Nanobody variants against a bacterial ester cyclase

Target, a bacterial ester cyclase: MTTNIEENKALVRRFFAAIESGDLSIFDQIVAVDYNDHLPGQSPGRETLKRYFTGLRSAFADLKLPTTAIVAEGDLVAVLNSVRGTHKGDFGTLKATGNQIDAMAFQLYRIANGQLAEHWEVADFMTLMRQLQSTTIQP

Starting nanobody, numbered sequentially along the chain: QLQLVESGGGLVQAGGSLRLSCTASGSIRYMGWFRQGPGKEREFVAVIDLNSGETYYVDSVKGRFTISRDNAKNTLYLQMNSLKSEDTAVYYCAAFVFGSLTLRTYWGKGTRVTVSS

The predicted pose of the binder on its target:
């Protein structure tokens, strides 16, 4: 059985590159219309995902997603990555702090019909919160 | 839609104690407290990872405030001891959904705490 694992990994790499560049128009090709995100409280869908990343990019214009590892089996792709950036834009009601973030996350994507269709994530939220809320980074 | 309702605010003398409560309409892994003093921006107070129990506090409240949860009641608490006048604020319960490079914060309506000299 040929599951085309390398094409699936490449799809996820294109997804990350689009987020880093801020040109989310490629989501129309590579993300399913009904994209199912299993994070609690997330609304489904491709258009919701575009809005989320547009907001994130406005808060962290220098956002980077360095990939430590990417592995695939069947229709699943798993990514160990960092989330890095400088909080230079307002993020909702949070005024820009100038603080840098660098936190690790694990992503799991299911690929269907050549598109990202499902997503699960575990992320190091406590590290992120400490970085965003620290008063020791003032210089 | 996740809903958060705070209670327990009031008037208290400096040096006194107060316990705030927050009930949540659903299960969320990361919760915390923020506050907004008169004429100030909303600021972070404390956060807890409800799966691991790990906590983080702003320096100004460390050793005086304790964040906790009663799992049976789905209720988040903030125990505030040795209160100071600078702790006067509206306190907001917060819940965080974090993933896919997004952070969504859900807010309660707030409960007022006034610390008098």
């Amino acid at each position: 059985m040929t599951t085309n694992i390398e094409e699936n990994k490449a799809l996820v790499r294109r997804f990350f590159a689009a987020i880093e560049s801020g040109d989310l128009s490629i989501f129309d090709q590579i993300v399913a219309v009904d994209y199912n995100d299993h994070l609690p409280g997330q609304s489904p869908g491709r258009e919701t995902l575009k809005r989320y990343f547009t907001g994130l990019r406005s808060a962290f214009a220098d956002l980077k997603l360095p990939t430590t590892a990417i592995v695939a089996e069947g229709d699943l792709v798993a990514v160990l990555n960092s989330v890095r950036g400088t909080h230079k834009g307002d993020f909702g009601t949070l005024k820009a702090t100038g603080n840098q973030i660098d936190a690790m996350a694990f992503q799991l994507y299911r690929i269907a019909n050549g598109q990202l269709a499902e997503h699960w994530e575990v992320a190091d939220f406590m590290t992120l919160m400490r970085q965003l809320q620290s008063t020791t980074i003032q210089p | 839609q996740l809903q958060l309702v705070e209670s327990g605010g009031g008037l208290v003398q400096a040096g006194g104690s107060l316990r705030l409560s927050c009930t949540a309409s659903g299960s969320i892994r990361y919760m915390g407290w923020f506050r907004q003093g008169p004429g100030k921006e909303r600021e972070f107070v404390a956060v807890i990872d409800l799966n691991s129990g790990e906590t983080y506090y702003v320096d100004s409240v460390k050793g005086r405030f304790t964040i906790s949860r009663d799992n049976a009641k789905n209720t988040l608490y903030l125990q505030m001891n040795s209160l100071k006048s600078e702790d006067t604020a509206v306190y907001y319960c917060a819940a965080f959904v974090f993933g896919s490079l997004t952070l969504r914060t859900y807010w309660g309506k707030g409960t007022r705490v006034t610390v008098s000299s």

All structures and binding outcomes here were computed predictions, and none was measured in an experiment.

1. The first mutant carried two swaps, Y56E and L101I. The binder's Tyr56 had rested against target Arg130, and its Leu101 against target Phe53, Leu56 and Leu65. The pair was predicted to be damaging. Glu56 formed a salt bridge with Arg130 and reached target Met126, while Ile101 lost Leu56. Poorer hydrophobic packing may have outweighed the new charge pair, though neither swap was tested alone. The starting design remained the parent.

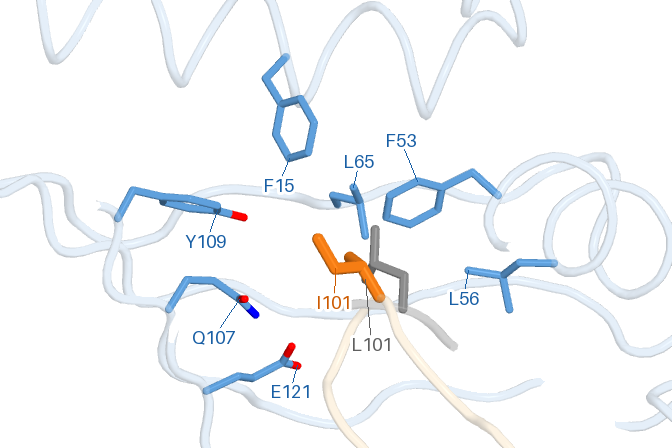
L101I beside target Phe53, Leu56 and Leu65, with the old side chain gray, the new one orange and target residues blue. The close-ups each come from a single predicted structure, whose polar contacts are dashed; the discussion ignores those that don't recur across predictions.

2. Next came F98Y, at a ring that lay against target Ala123, Phe125 and Leu128. It was predicted to be advantageous, and this mutant became the parent. Tyr98 kept the same three partners, while binder Val97 slipped away from target Pro40. The ring still suited this nonpolar patch, but the contacts did not explain why a hydroxyl helped.

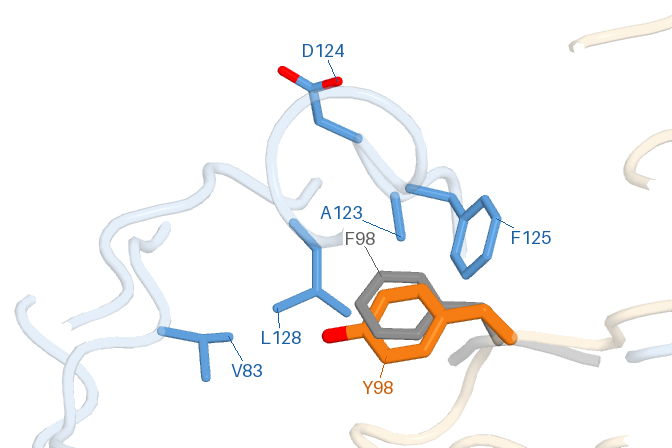
F98Y with target Ala123, Phe125 and Leu128.

3. R104W replaced an arginine that hydrogen-bonded to the target's Gly41 backbone and to Tyr52, which it also leaned on. The predicted effect was harmful, and the parent stood. Trp104 only grazed target Gln42, and binder Ser100 lost its bonds to target Asp37 and His119. A rigid indole probably could not reproduce arginine's long polar reach.

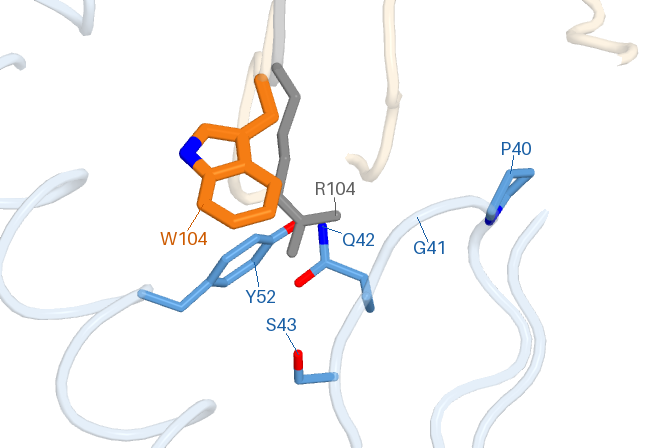
R104W near target Gly41, Gln42 and Tyr52.

4. V47I added one carbon to a valine touching target Met126 and Met129. This was predicted to be damaging, so valine stayed. Ile47 kept both methionines, but elsewhere binder Thr102 and Arg104 each lost an interaction with target Tyr52. The extra bulk may have nudged the binder out of its seat.

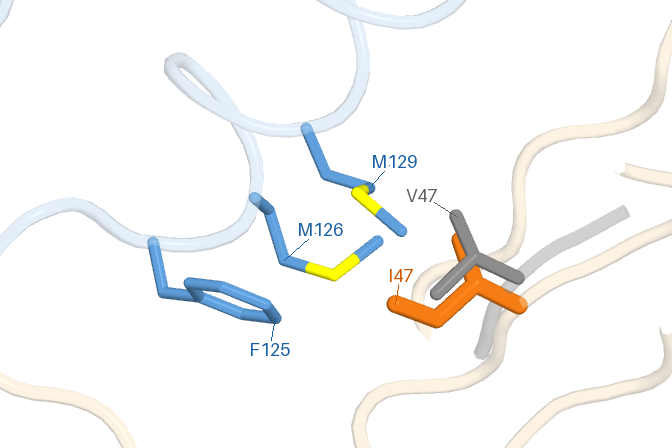
V47I facing target Phe125, Met126 and Met129.

5. Y30N and D49T came together. Binder Tyr30 had covered Phe125 and Met126 on a target helix, and binder Asp49 had also touched Met126. The combination was predicted to be severely damaging and was dropped. Asn30 kept only Phe125, Thr49 touched both residues, and the binder shifted on the target. Losing a broad ring from a greasy surface was a plausible cause, but the two swaps could not be separated.

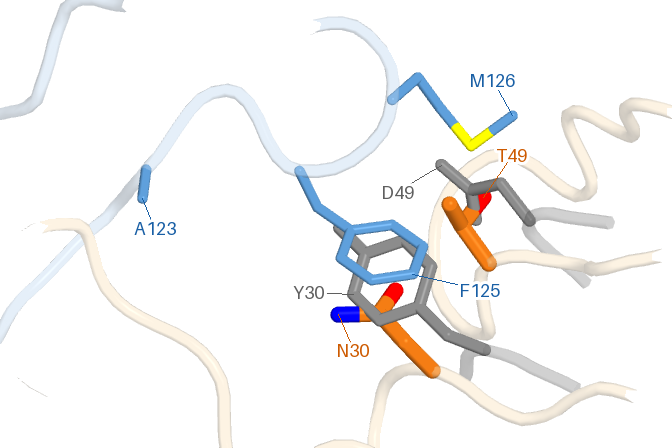
Y30N and D49T beside target Phe125 and Met126.

6. This mutant combined V97H and L101M. Binder Val97 had only brushed target Pro40, while Leu101 sat among target Phe53, Leu56, Leu65 and Val83. Together the swaps were predicted to be helpful, and both entered the parent. His97 lay against target Pro40 and Gly41, Met101 traded Val83 for target Phe16, and binder Ser100 rearranged its hydrogen bonds. The histidine ring may have covered the loop better than valine, although either swap could have supplied the gain.

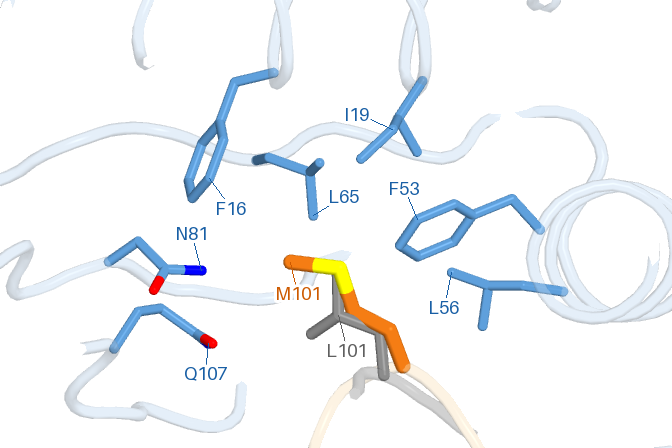
L101M among target Phe16, Phe53, Leu56 and Leu65.

7. Y30I and V47M changed two residues that touched target Met126, with Tyr30 also contacting target Phe125. The prediction was strongly harmful, and neither was kept. Ile30 retained both partners and Met47 spread to target Met129 and Arg130, but binder Phe34, Phe44 and Asp59 lost their hold on target Leu94, Met129 and Thr135, respectively. Local gains seemed to come at the expense of the surrounding fit.

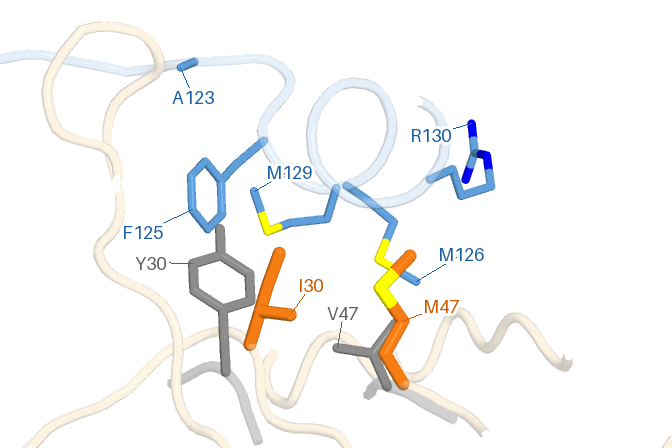
Y30I and V47M with target Phe125, Met126, Met129 and Arg130.

8. G99V put a branched side chain on a glycine that scarcely met target Leu39 and Glu121. Predicted to be damaging, it was left behind. Val99 pressed against target Asp37 and Leu39, but binder His97 came off Pro40 and Gly41. The binder's loop probably needed glycine's small size or backbone freedom.

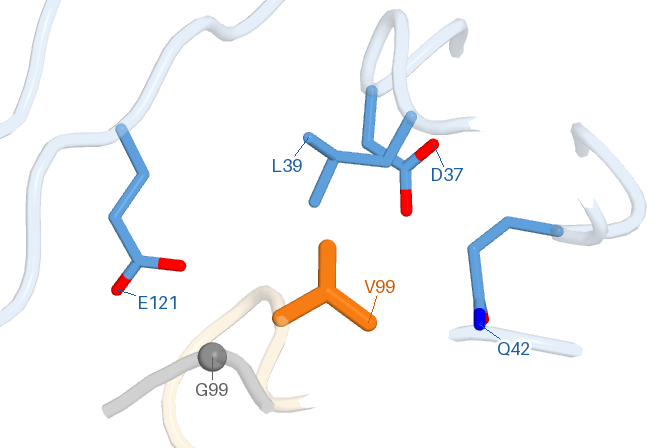
G99V near target Asp37, Leu39 and Glu121.

9. M101G removed a side chain nestled among target Phe16, Phe53, Leu56 and Leu65. The swap was predicted to be advantageous and gave the new parent. Gly101 made only faint contact, yet binder Tyr98 gained target Phe91, and binder Val47 and Phe96 regained target Met129. Shedding the side chain may have let the rest of the binder settle more closely.

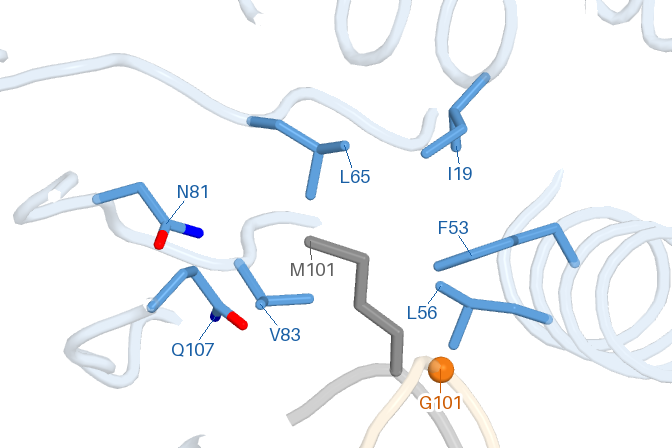
M101G with target Phe53, Leu56 and Leu65.

10. F96Y and Y98I altered two nearby binder rings. Phe96 had touched target Phe125 and Met129, and Tyr98 had spanned target Phe91, Ala123, Phe125 and Leu128. This pair was predicted to be very harmful, leaving the parent unchanged. Tyr96 kept both contacts, whereas Ile98 held only Phe125. That suggested the missing ring at 98 was costly, though the hydroxyl at 96 could also have contributed.

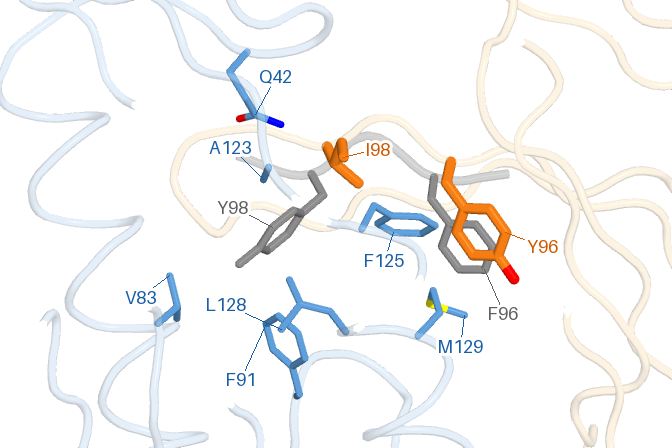
F96Y and Y98I among target Phe91, Ala123, Phe125, Leu128 and Met129.

11. H97I was paired with G101M. Binder His97 had rested on target Pro40 and Gly41, and Gly101 had skimmed target Tyr52, Phe53, Leu56 and Phe91. The predicted result was heavily damaging, and the parent stayed. Ile97 hardly reached Pro40, while Met101 met target Phe53, Leu65 and Val83. Methionine had already ranked below glycine here, and losing the histidine's contacts probably added to the cost.

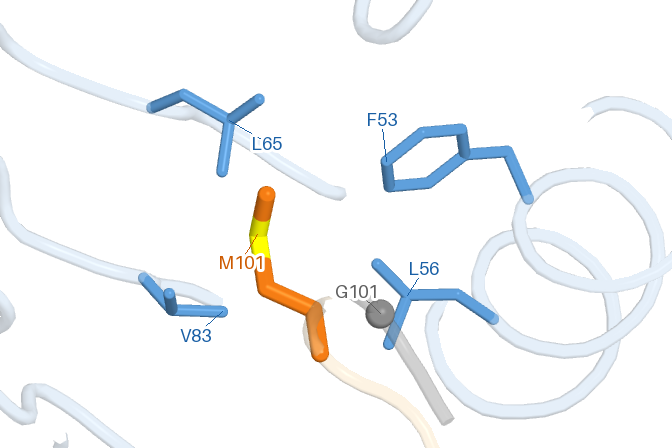
G101M beside target Phe53, Leu56, Leu65 and Val83.

12. V47I appeared again, now with T102G. Binder Val47 had contacted target Met126 and Met129, and Thr102 had leaned on target Tyr52. These swaps were predicted to be harmful and were set aside. Ile47 added target Phe125, binder Phe44 lost Met129, and Gly102 nearly let go of Tyr52. Because V47I had been damaging alone, the glycine's share remained uncertain.

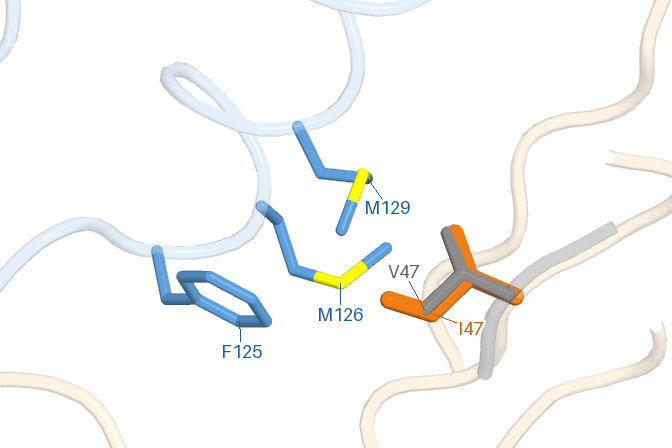
V47I alongside target Phe125, Met126 and Met129.

13. T102Y placed a ring where threonine had met target Tyr52. It was predicted to be tolerated, ranking about level with the parent, which was retained. Tyr102 kept Tyr52 and added target Gln42, while binder Arg104 lost its bond to the Gly41 backbone. The gain and loss may have cancelled.

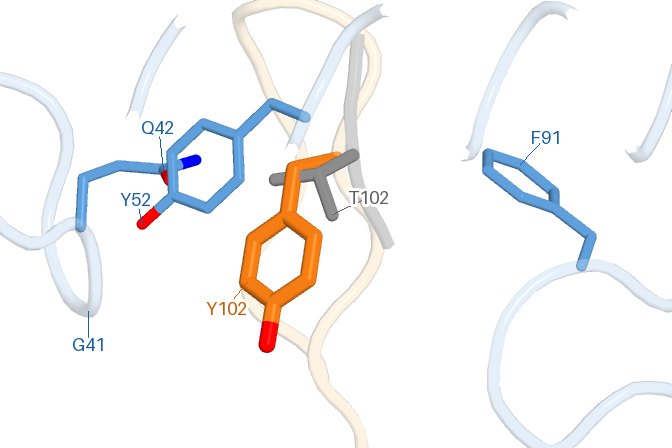
T102Y near target Gly41, Gln42 and Tyr52.

14. S100W and G101E changed adjacent binder residues. Ser100 had hydrogen-bonded to target Asp37 and His119, with a backbone bond to target Glu121, while Gly101 lightly touched target Tyr52, Phe53, Leu56 and Phe91. The pair was predicted to be highly damaging and was not carried forward. Trp100 reached into the hydrophobic cluster around Phe53 and bonded to Glu121, but gave up Asp37 and His119. Glu101 lay against Tyr52. Lost hydrogen bonds, added bulk and a charge near nonpolar residues were all possible causes.

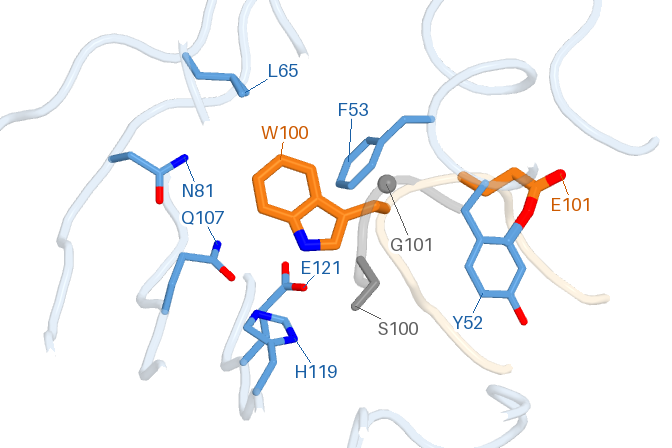
S100W and G101E with target Tyr52, Phe53, His119 and Glu121.

15. G99Q replaced a glycine that, in this parent, made a backbone hydrogen bond to target Gln42. The swap was predicted to be harmful, and glycine remained. Gln99 bonded to the target's Asp37 backbone and touched Leu39 and Glu121, but binder His97 and Arg104 both lost target Gly41. As with valine, a side chain here appeared to displace its neighbors.

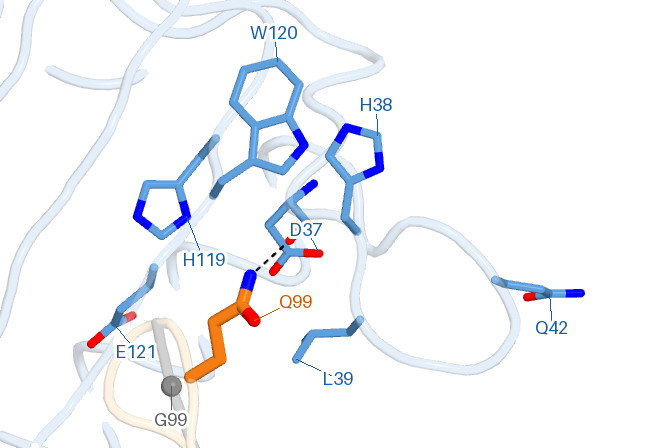
G99Q among target Asp37, Leu39, Gln42 and Glu121.

The best design overall was mutant 9, which carried V97H, F98Y and L101G relative to the start. It was predicted to bind far better than the starting nanobody, and its interface was modelled with confidence.

Its sequence: QLQLVESGGGLVQAGGSLRLSCTASGSIRYMGWFRQGPGKEREFVAVIDLNSGETYYVDSVKGRFTISRDNAKNTLYLQMNSLKSEDTAVYYCAAFHYGSGTLRTYWGKGTRVTVSS

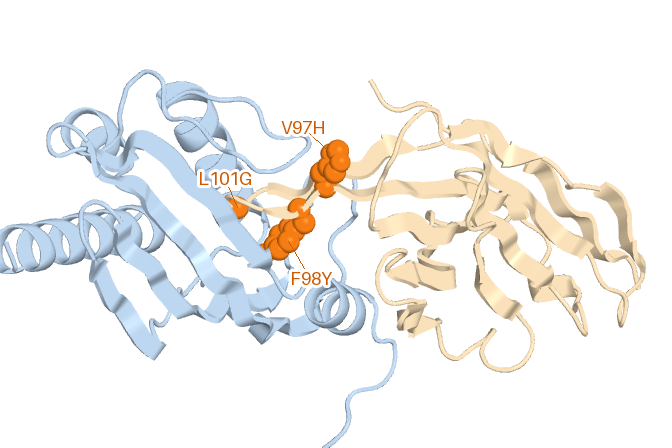
The whole final complex, with the target pale blue, the binder pale orange and the changes V97H, F98Y and L101G as orange spheres.

On this target, the predictions favored broad, largely aromatic cover of the helix bearing Phe125, Met126, Leu128 and Met129. Binder Tyr30, Phe34, Phe44, Phe96, Tyr98 and Leu103 supplied it, with a compact valine at 47, while binder Glu54 paired with target Arg130. Along the target loop from Asp37 to Gln42, they favored a histidine ring at binder position 97, glycine at 99, and hydrogen bonds from Ser100 and Arg104. Glycine was preferred to methionine at 101, and 102 accepted threonine or tyrosine.

The predictions disfavored extra bulk at 47 or 99 and tryptophan at 104. Paired swaps also warned, less conclusively, against removing the rings at 30, 97 or 98, or putting bulk and charge at 100 and 101. New contacts at a swapped residue often failed to pay when its neighbors lost theirs.